Designing a nanobody against a bacterial stress responsive A/B barrel domain protein

The site on this bacterial stress responsive A/B barrel domain protein posed a problem of mixed chemistry. Acidic and basic side chains lay along a largely helical surface, interspersed with nonpolar groups and adjoining a loop. Burying charged groups costs them their water, so a binder had to offer polar partners in return while also fitting the nonpolar surface. All structures and binding effects described here were calculated, and none was measured.

Target sequence: MVNHIVLLKVRANVRPEVVEGLFGELEALRDKIPGITSFTGGPYSGPEGINKGFTHGFIMRFSDAGARDVYMDHPEHEVVKVRLREVLEAGPESLVAFDFEG

Starting nanobody: QVQLVESGGGLVQPGRSLRLSCAASGYTLSDDRDAWYRQAPGKQRELVASISVTGKLKYADSVKGRFTISRDNGKNTVYLQMNSLKPEDTAVYYCNVFIWDYWGQGTQVTVSS

Co-folded model of the target and the binder:
């Protein structure tokens, strides 16, 4: 199992339903890309306030590293990633990914 | 701030080789699909070669067997090795990344006797 964690800095003027729609598109990739075993995501809701400006996050899980690599290059994933970029704060620091096995 | 800086262009005779480099700052090239494009005067910009996040390569038919794209993650640099150069390869060559759509300023390659 591979856990793919992504944190996002969504611009303040973006309505919540836009992000919900994009997360729905990410979840729907389970029907288009083999080896995605689970998806969950949502807005930051922690009590500590140490989110470092990241407003949303998701976890996508894969059966193995091979499945994660297929996802990384998949055209359907790249389309959604471009759409995510359009709602993020400017620059590549608005998206961070952290992968680990387990 | 993101910068992509191309280098290695120049004037060469047909049949010779050049190696182009695109060094990135403020951006990790291995997190994106990286590409070389070229544009000759009066023509549309065209894809020459690309390298995916996982290292899969793609080439325009006109350059297959002559050009090689590669990426050095330790140097955060993407290369285009251009062998057996022809006058038709004369163009400004640009480095690009797909997701964030950043472009360099370009480097001129001129192939003539």
């Amino acid at each position: 199992m591979v856990n793919h964690i992504v944190l996002l800095k969504v611009r303040a003027n973006v309505r919540p339903e836009v992000v919900e729609g994009l997360f729905g598109e990410l979840e729907a990739l389970r029907d288009k890309i083999p080896g995605i075993t689970s998806f969950t995501g949502g807005p930051y809701s922690g009590p500590e306030g140490i989110n470092k400006g990241f407003t949303h996050g998701f976890i996508m899980r894969f059966s193995d590293a091979g499945a994660r690599d297929v996802y990384m290059d998949h055209p359907e994933h790249e389309v959604v990633k471009v759409r995510l970029r359009e709602v993020l704060e400017a620059g590549p620091e608005s998206l961070v990914a952290f992968d680990f096995e387990g | 701030q993101v910068q992509l800086v191309e280098s290695g262009g120049g004037l060469v005779q047909p049949g010779r080789s050049l190696r182009l480099s695109c060094a990135a700052s403020g951006y990790t090239l291995s997190d994106d699909r990286d590409a070389w494009y070229r544009q000759a005067p009066g023509k549309q910009r065209e894809l020459v070669a690309s390298i995916s996040v996982t290292g899969k390569l793609k080439y325009a038919d006109s350059v297959k067997g002559r050009f090689t794209i590669s990426r050095d993650n330790g140097k955060n640099t993407v290369y285009l090795q251009m062998n057996s150069l022809k006058p038709e390869d004369t163009a400004v060559y640009y480095c690009n990344v797909f997701i964030w759509d950043y472009w360099g300023q370009g480097t001129q390659v001129t192939v003539s006797s």

Residues are numbered sequentially along each chain, not by an antibody scheme. In the starting model, the binder's CDR1 reached target E78 and P92, its CDR2 lay against target D69 and D73, and its CDR3 ran from target E78 to P92. Each round made replacements in the parent sequence, meaning the best design so far, and was judged against it.

Round 1. S52G and T54A were made together in CDR2. Both old residues hydrogen-bonded to target D73, and T54 also packed against target D69 and D73. The result was a predicted gain, and both replacements entered the parent sequence. G52 hardly reached the target, but A54 kept the D69 contact, the backbone of binder V53, A54 and G55 now hydrogen-bonded to D73, and V53 met target M72. Smaller side chains probably let the loop settle around the carboxylate, though neither replacement could be credited separately.

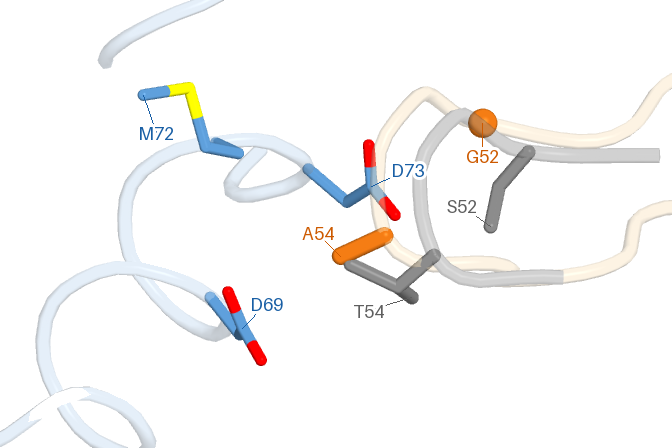
S52G and T54A near target D69, M72 and D73, with old side chains in gray, new ones in orange and target residues in blue. The close-ups each come from a single predicted structure, whose polar contacts are dashed; only those that persist from model to model count as bonds in the text.

Round 2. R33P replaced the CDR1 arginine that formed a salt bridge with target E78. Predicted affinity decreased sharply, and the calculation found no reliable binding arrangement. Proline cannot pair with a carboxylate and also restricts the backbone, so lost charge, a distorted loop or both may have been responsible.

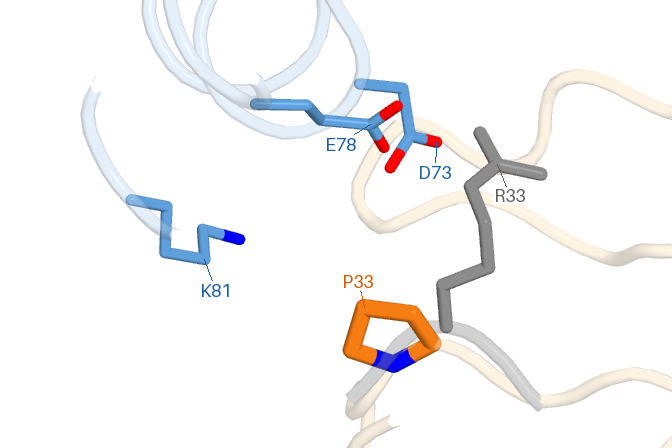
R33P overlaid on the parent pose, with target D73, E78 and K81.

Round 3. F98D exchanged a CDR3 ring that rested on target E78, K81 and V82 for a short acid. The calculation strongly disfavored it, and no dependable model of the complex emerged. Aspartate presumably removed nonpolar cover from V82 while bringing negative charge close to E78.

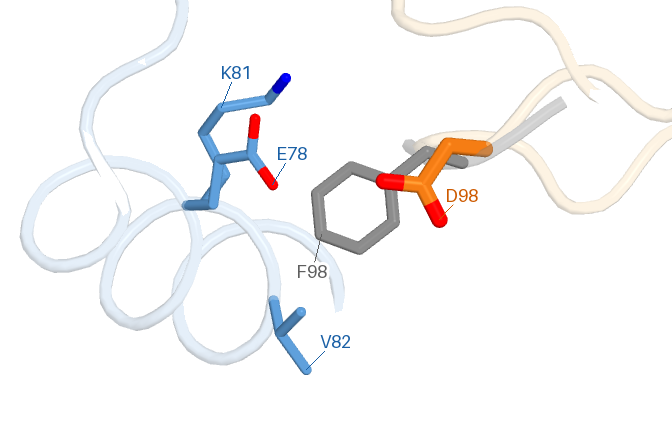
F98D beside target E78, K81 and V82.

Round 4. K56V was combined with W100L. Binder K56 lay against target D73 and hydrogen-bonded to it through the backbone, while W100 covered target R85, L88, G91 and P92. A large predicted loss followed, with the nanobody's placement left uncertain. Leucine may have been too small to replace the broad indole ring, but the valine near D73 could also have contributed.

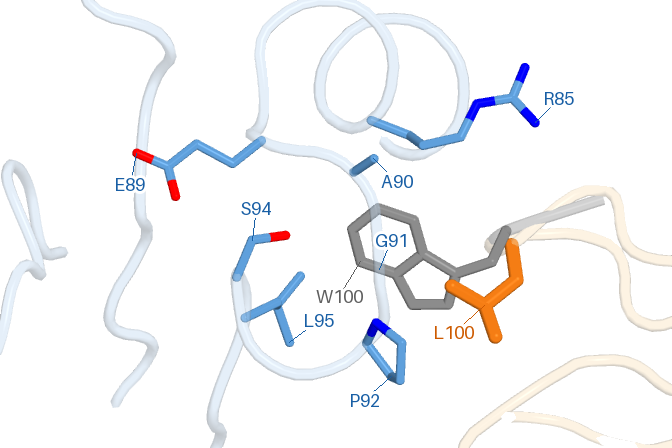
W100L overlaid on the parent pose, near target R85, G91, P92 and L95.

Round 5. I99S put a small polar residue in place of an isoleucine that packed against target K81 and R85 and made a backbone hydrogen bond to R85. The modelled interaction got weaker. Serine preserved the hydrogen bond but lost the packing, despite which binder D32 gained a salt bridge with target K81 and binder R33 packed against target E78. Lysine and arginine have nonpolar stems, and covering these was apparently worth more than the new contacts.

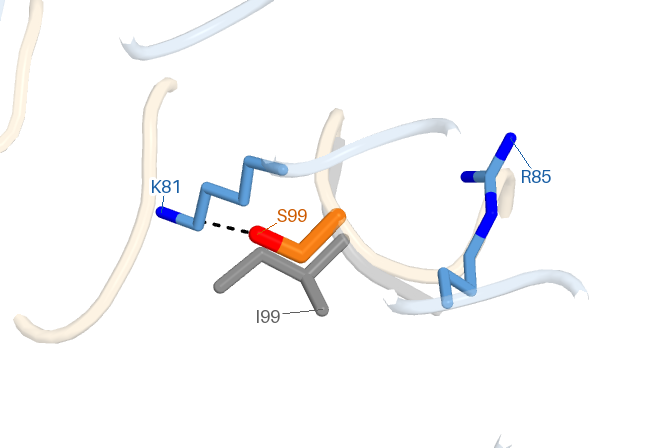
I99S beside target K81 and R85.

Round 6. Y27F and F98L altered the binder tyrosine on target P92 and the phenylalanine on target E78, K81 and V82. Predicted affinity decreased. F27 still met P92, while L98 retained E78 and V82, lost K81 and added a backbone hydrogen bond to target R85. Binder R33 and W100 also gained packing on target E78 and L95, respectively. These contacts did not readily explain the loss, which could have come from either replacement.

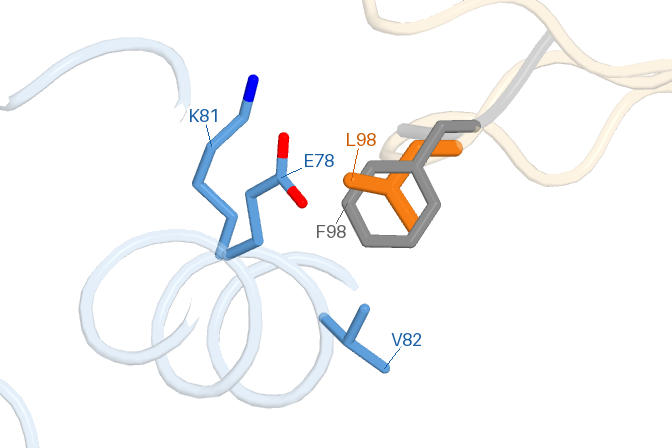
F98L beside target E78, K81 and V82.

Round 7. V53K accompanied F98S. Binder V53 touched target M72 and bonded to D73 through its backbone, and F98 lay on target E78, K81 and V82. The pair was heavily disfavored by the calculation, which could not place the binder with confidence. Serine, like aspartate before it, probably offered too little nonpolar surface at position 98, although the lysine's share was unknown.

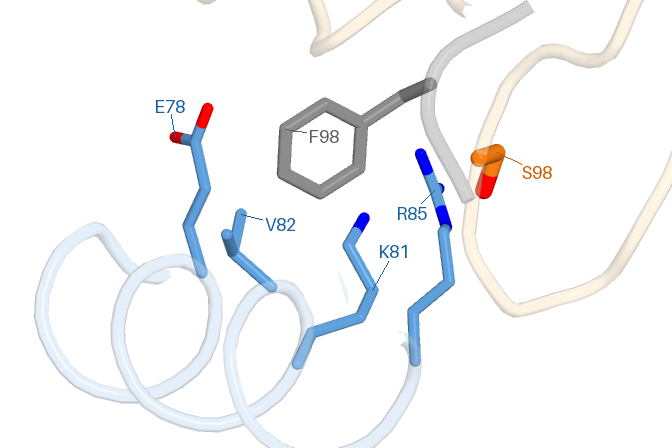
F98S among target E78, K81, V82 and R85.

Round 8. I99L moved the branch point of the side chain lying on target K81 and R85. The modelled interaction got stronger, and L99 was carried forward. Leucine made the same contacts, including the backbone hydrogen bond to R85, so the contacts alone gave no explanation. Its shape may simply have fitted the two stems more comfortably.

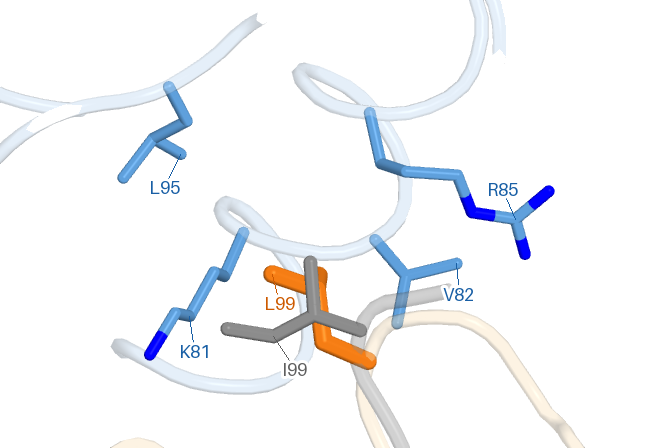
I99L among target K81, V82, R85 and L95.

Round 9. W100N replaced the tryptophan that now spanned target R85, L88, A90, G91 and P92. This produced a large predicted loss. Asparagine only grazed R85, and contacts also vanished between binder V2 and target P92 and between binder V53 and target M72. As a lone replacement, it suggested that the large ring both covered this patch and helped seat the whole nanobody.

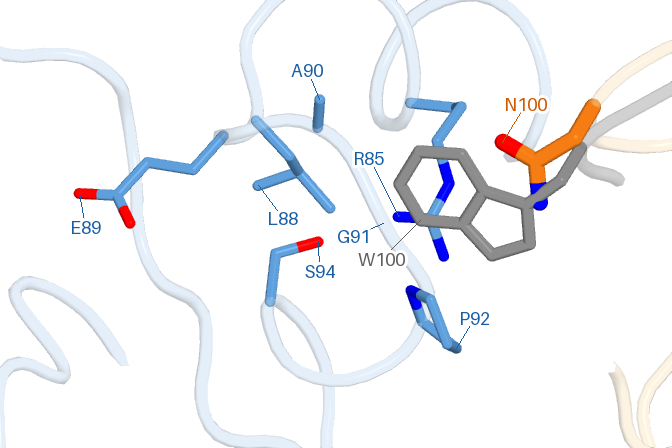
W100N near target R85, L88, A90, G91 and P92.

Round 10. K56S and F98M changed the lysine against target D73 and the phenylalanine that now touched target E78 and V82. Predicted affinity increased, and both replacements joined the parent sequence. S56 kept the packing and backbone bond to D73 and added a side-chain hydrogen bond, while M98 maintained the E78 and V82 contacts. Binder R33 gained packing on E78, although binder V2 left target P92 and W100 left target L88 and A90. The hydroxyl, the flexible methionine or both could have supplied the benefit.

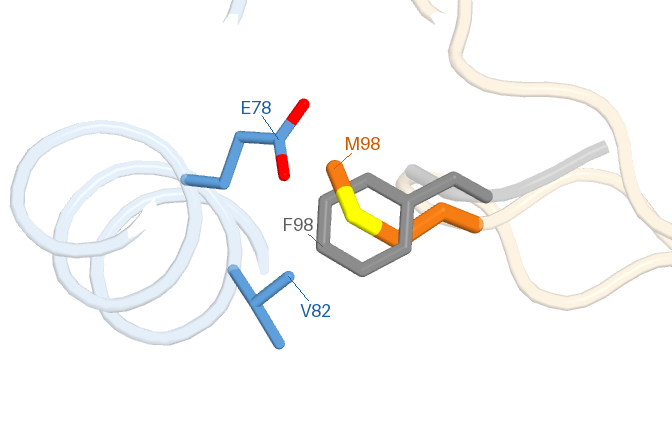
F98M beside target E78 and V82.

Round 11. V53L and A54G changed neighboring binder residues whose backbone bonded to target D73, with A54 also resting on target D69. The modelled interaction became much weaker, and no trustworthy pose remained. Glycine may have loosened the turn and given up the D69 contact, or leucine may have crowded it.

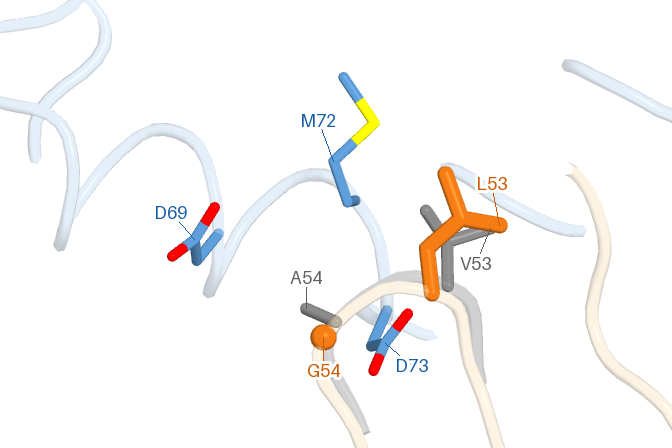
V53L and A54G overlaid on the parent pose, with target D69, M72 and D73.

Round 12. R33S was paired with Y102N. Binder R33 packed against target E78 and formed a salt bridge with it, whereas Y102 only brushed target G91 and P92. Predicted affinity decreased steeply, leaving the binding geometry unresolved. Since serine, unlike proline, does not lock the backbone, the result supported a role for the salt bridge, though an effect of Y102N could not be excluded.

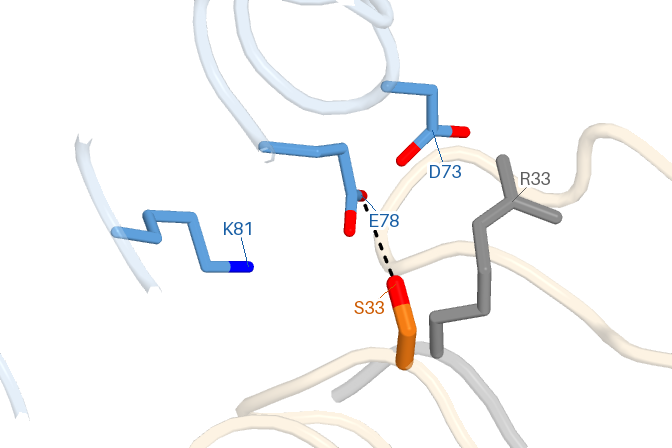
R33S near target D73, E78 and K81.

Round 13. L99F enlarged the residue that packed on target K81 and R85 and bonded to R85 through its backbone. It was disfavored by the calculation. Phenylalanine kept those contacts and reached target L88 and L95 as well, but binder M98 lost target V82. The ring probably displaced its neighbor, showing how a residue could touch more of the target while the loop fitted less well.

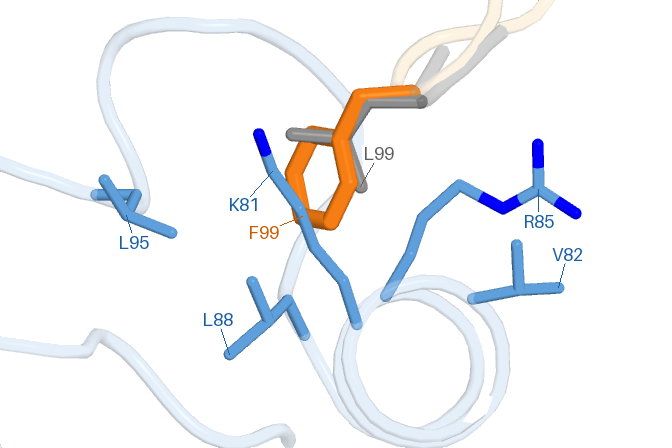
L99F among target K81, V82, R85, L88 and L95.

Round 14. M98R and W100H replaced the methionine on target E78 and V82 and the tryptophan on target R85, G91 and P92. There was a large predicted loss, and the complex could not be modelled with confidence. Arginine might have paired with E78, but would also have brought charge to V82, and histidine offered a smaller, more polar ring. Either could have done the damage.

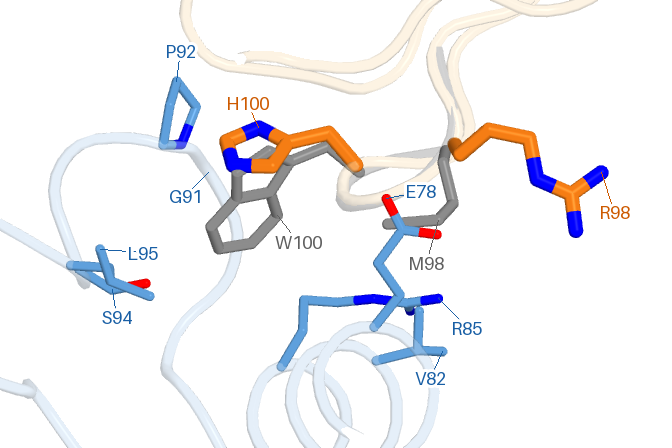
M98R and W100H overlaid on the parent pose, with target E78, V82, R85, G91 and P92.

Round 15. S56D substituted a carboxylate for the serine that hydrogen-bonded to target D73 through both side chain and backbone. The calculation strongly disfavored the replacement and settled on no reliable pose. The likely cause was repulsion from D73, compounded by the loss of a hydrogen-bond donor.

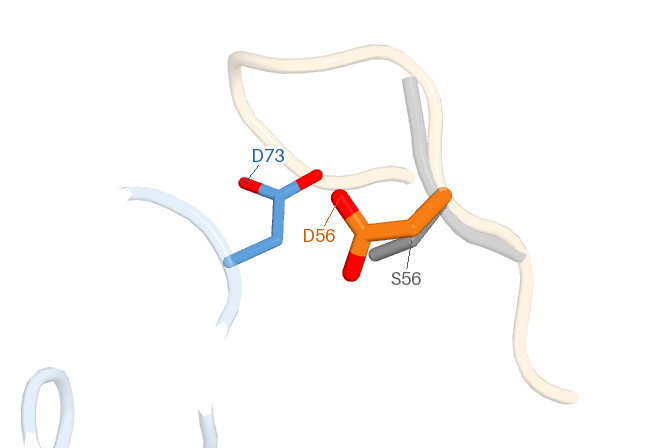
S56D overlaid on the parent pose, beside target D73.

Round 16. G52Q and A54E lengthened two CDR2 residues. G52 scarcely touched target D73, while A54 packed on target D69 and made a backbone bond to D73. The modelled interaction got far weaker, with no well-defined arrangement of the partners. Added bulk may have pushed the loop away, and the glutamate would have faced two target acids, but these effects were not separated.

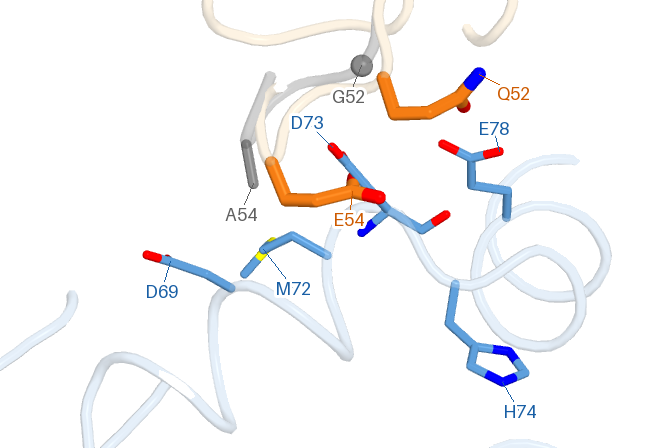
G52Q and A54E overlaid on the parent pose, with target D69, M72 and D73.

Round 17. G55P and S56T changed two binder residues that hydrogen-bonded to target D73. A predicted loss resulted. T56 reproduced the serine's contacts and binder A54 gained packing on D73, but P55 made little contact and no hydrogen bond. Proline lacks a backbone NH, which made it the likelier cause, although threonine was not tested alone.

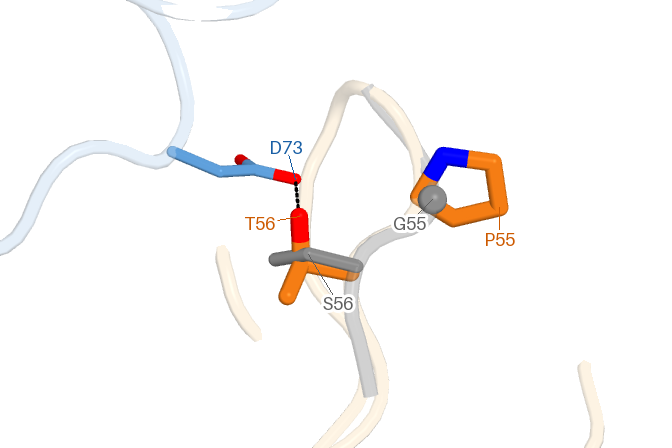
G55P and S56T beside target D73.

The best design came from round 10 and carried S52G, T54A, K56S, F98M and I99L. Its predicted binding was far stronger than that of the starting nanobody, and its interface was modelled with confidence.

Final nanobody: QVQLVESGGGLVQPGRSLRLSCAASGYTLSDDRDAWYRQAPGKQRELVASIGVAGSLKYADSVKGRFTISRDNGKNTVYLQMNSLKPEDTAVYYCNVMLWDYWGQGTQVTVSS

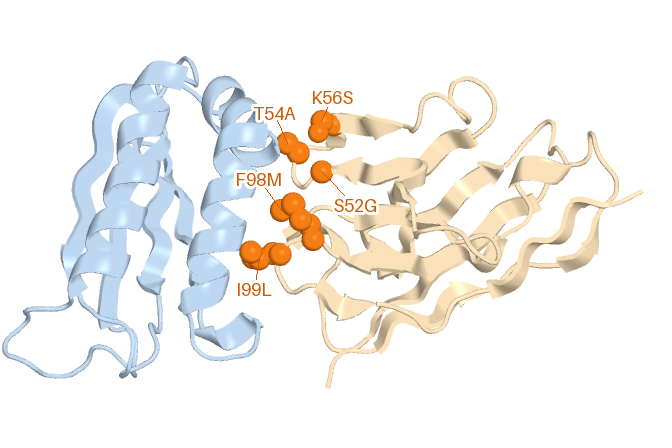
The final complex, with the target in pale blue, the binder in pale orange and side chains that differ from the start as orange spheres.

Against this target, the predictions favored a compact CDR2 that offered target D73 backbone hydrogen bonds from binder positions 53 to 56, with small residues at 52, 54 and 55 and serine at 56. They favored arginine at binder position 33 opposite target E78. In CDR3, they favored a sizeable nonpolar residue such as methionine at 98 over target E78 and V82, leucine at 99 on the stems of target K81 and R85, and tryptophan at 100 across target R85, G91 and P92, where binder Y27 also met the proline. The features to avoid, on these calculations, were acids facing the target's acids, proline at 33 and probably 55, small polar residues at 98 to 100, and an aromatic ring at 99.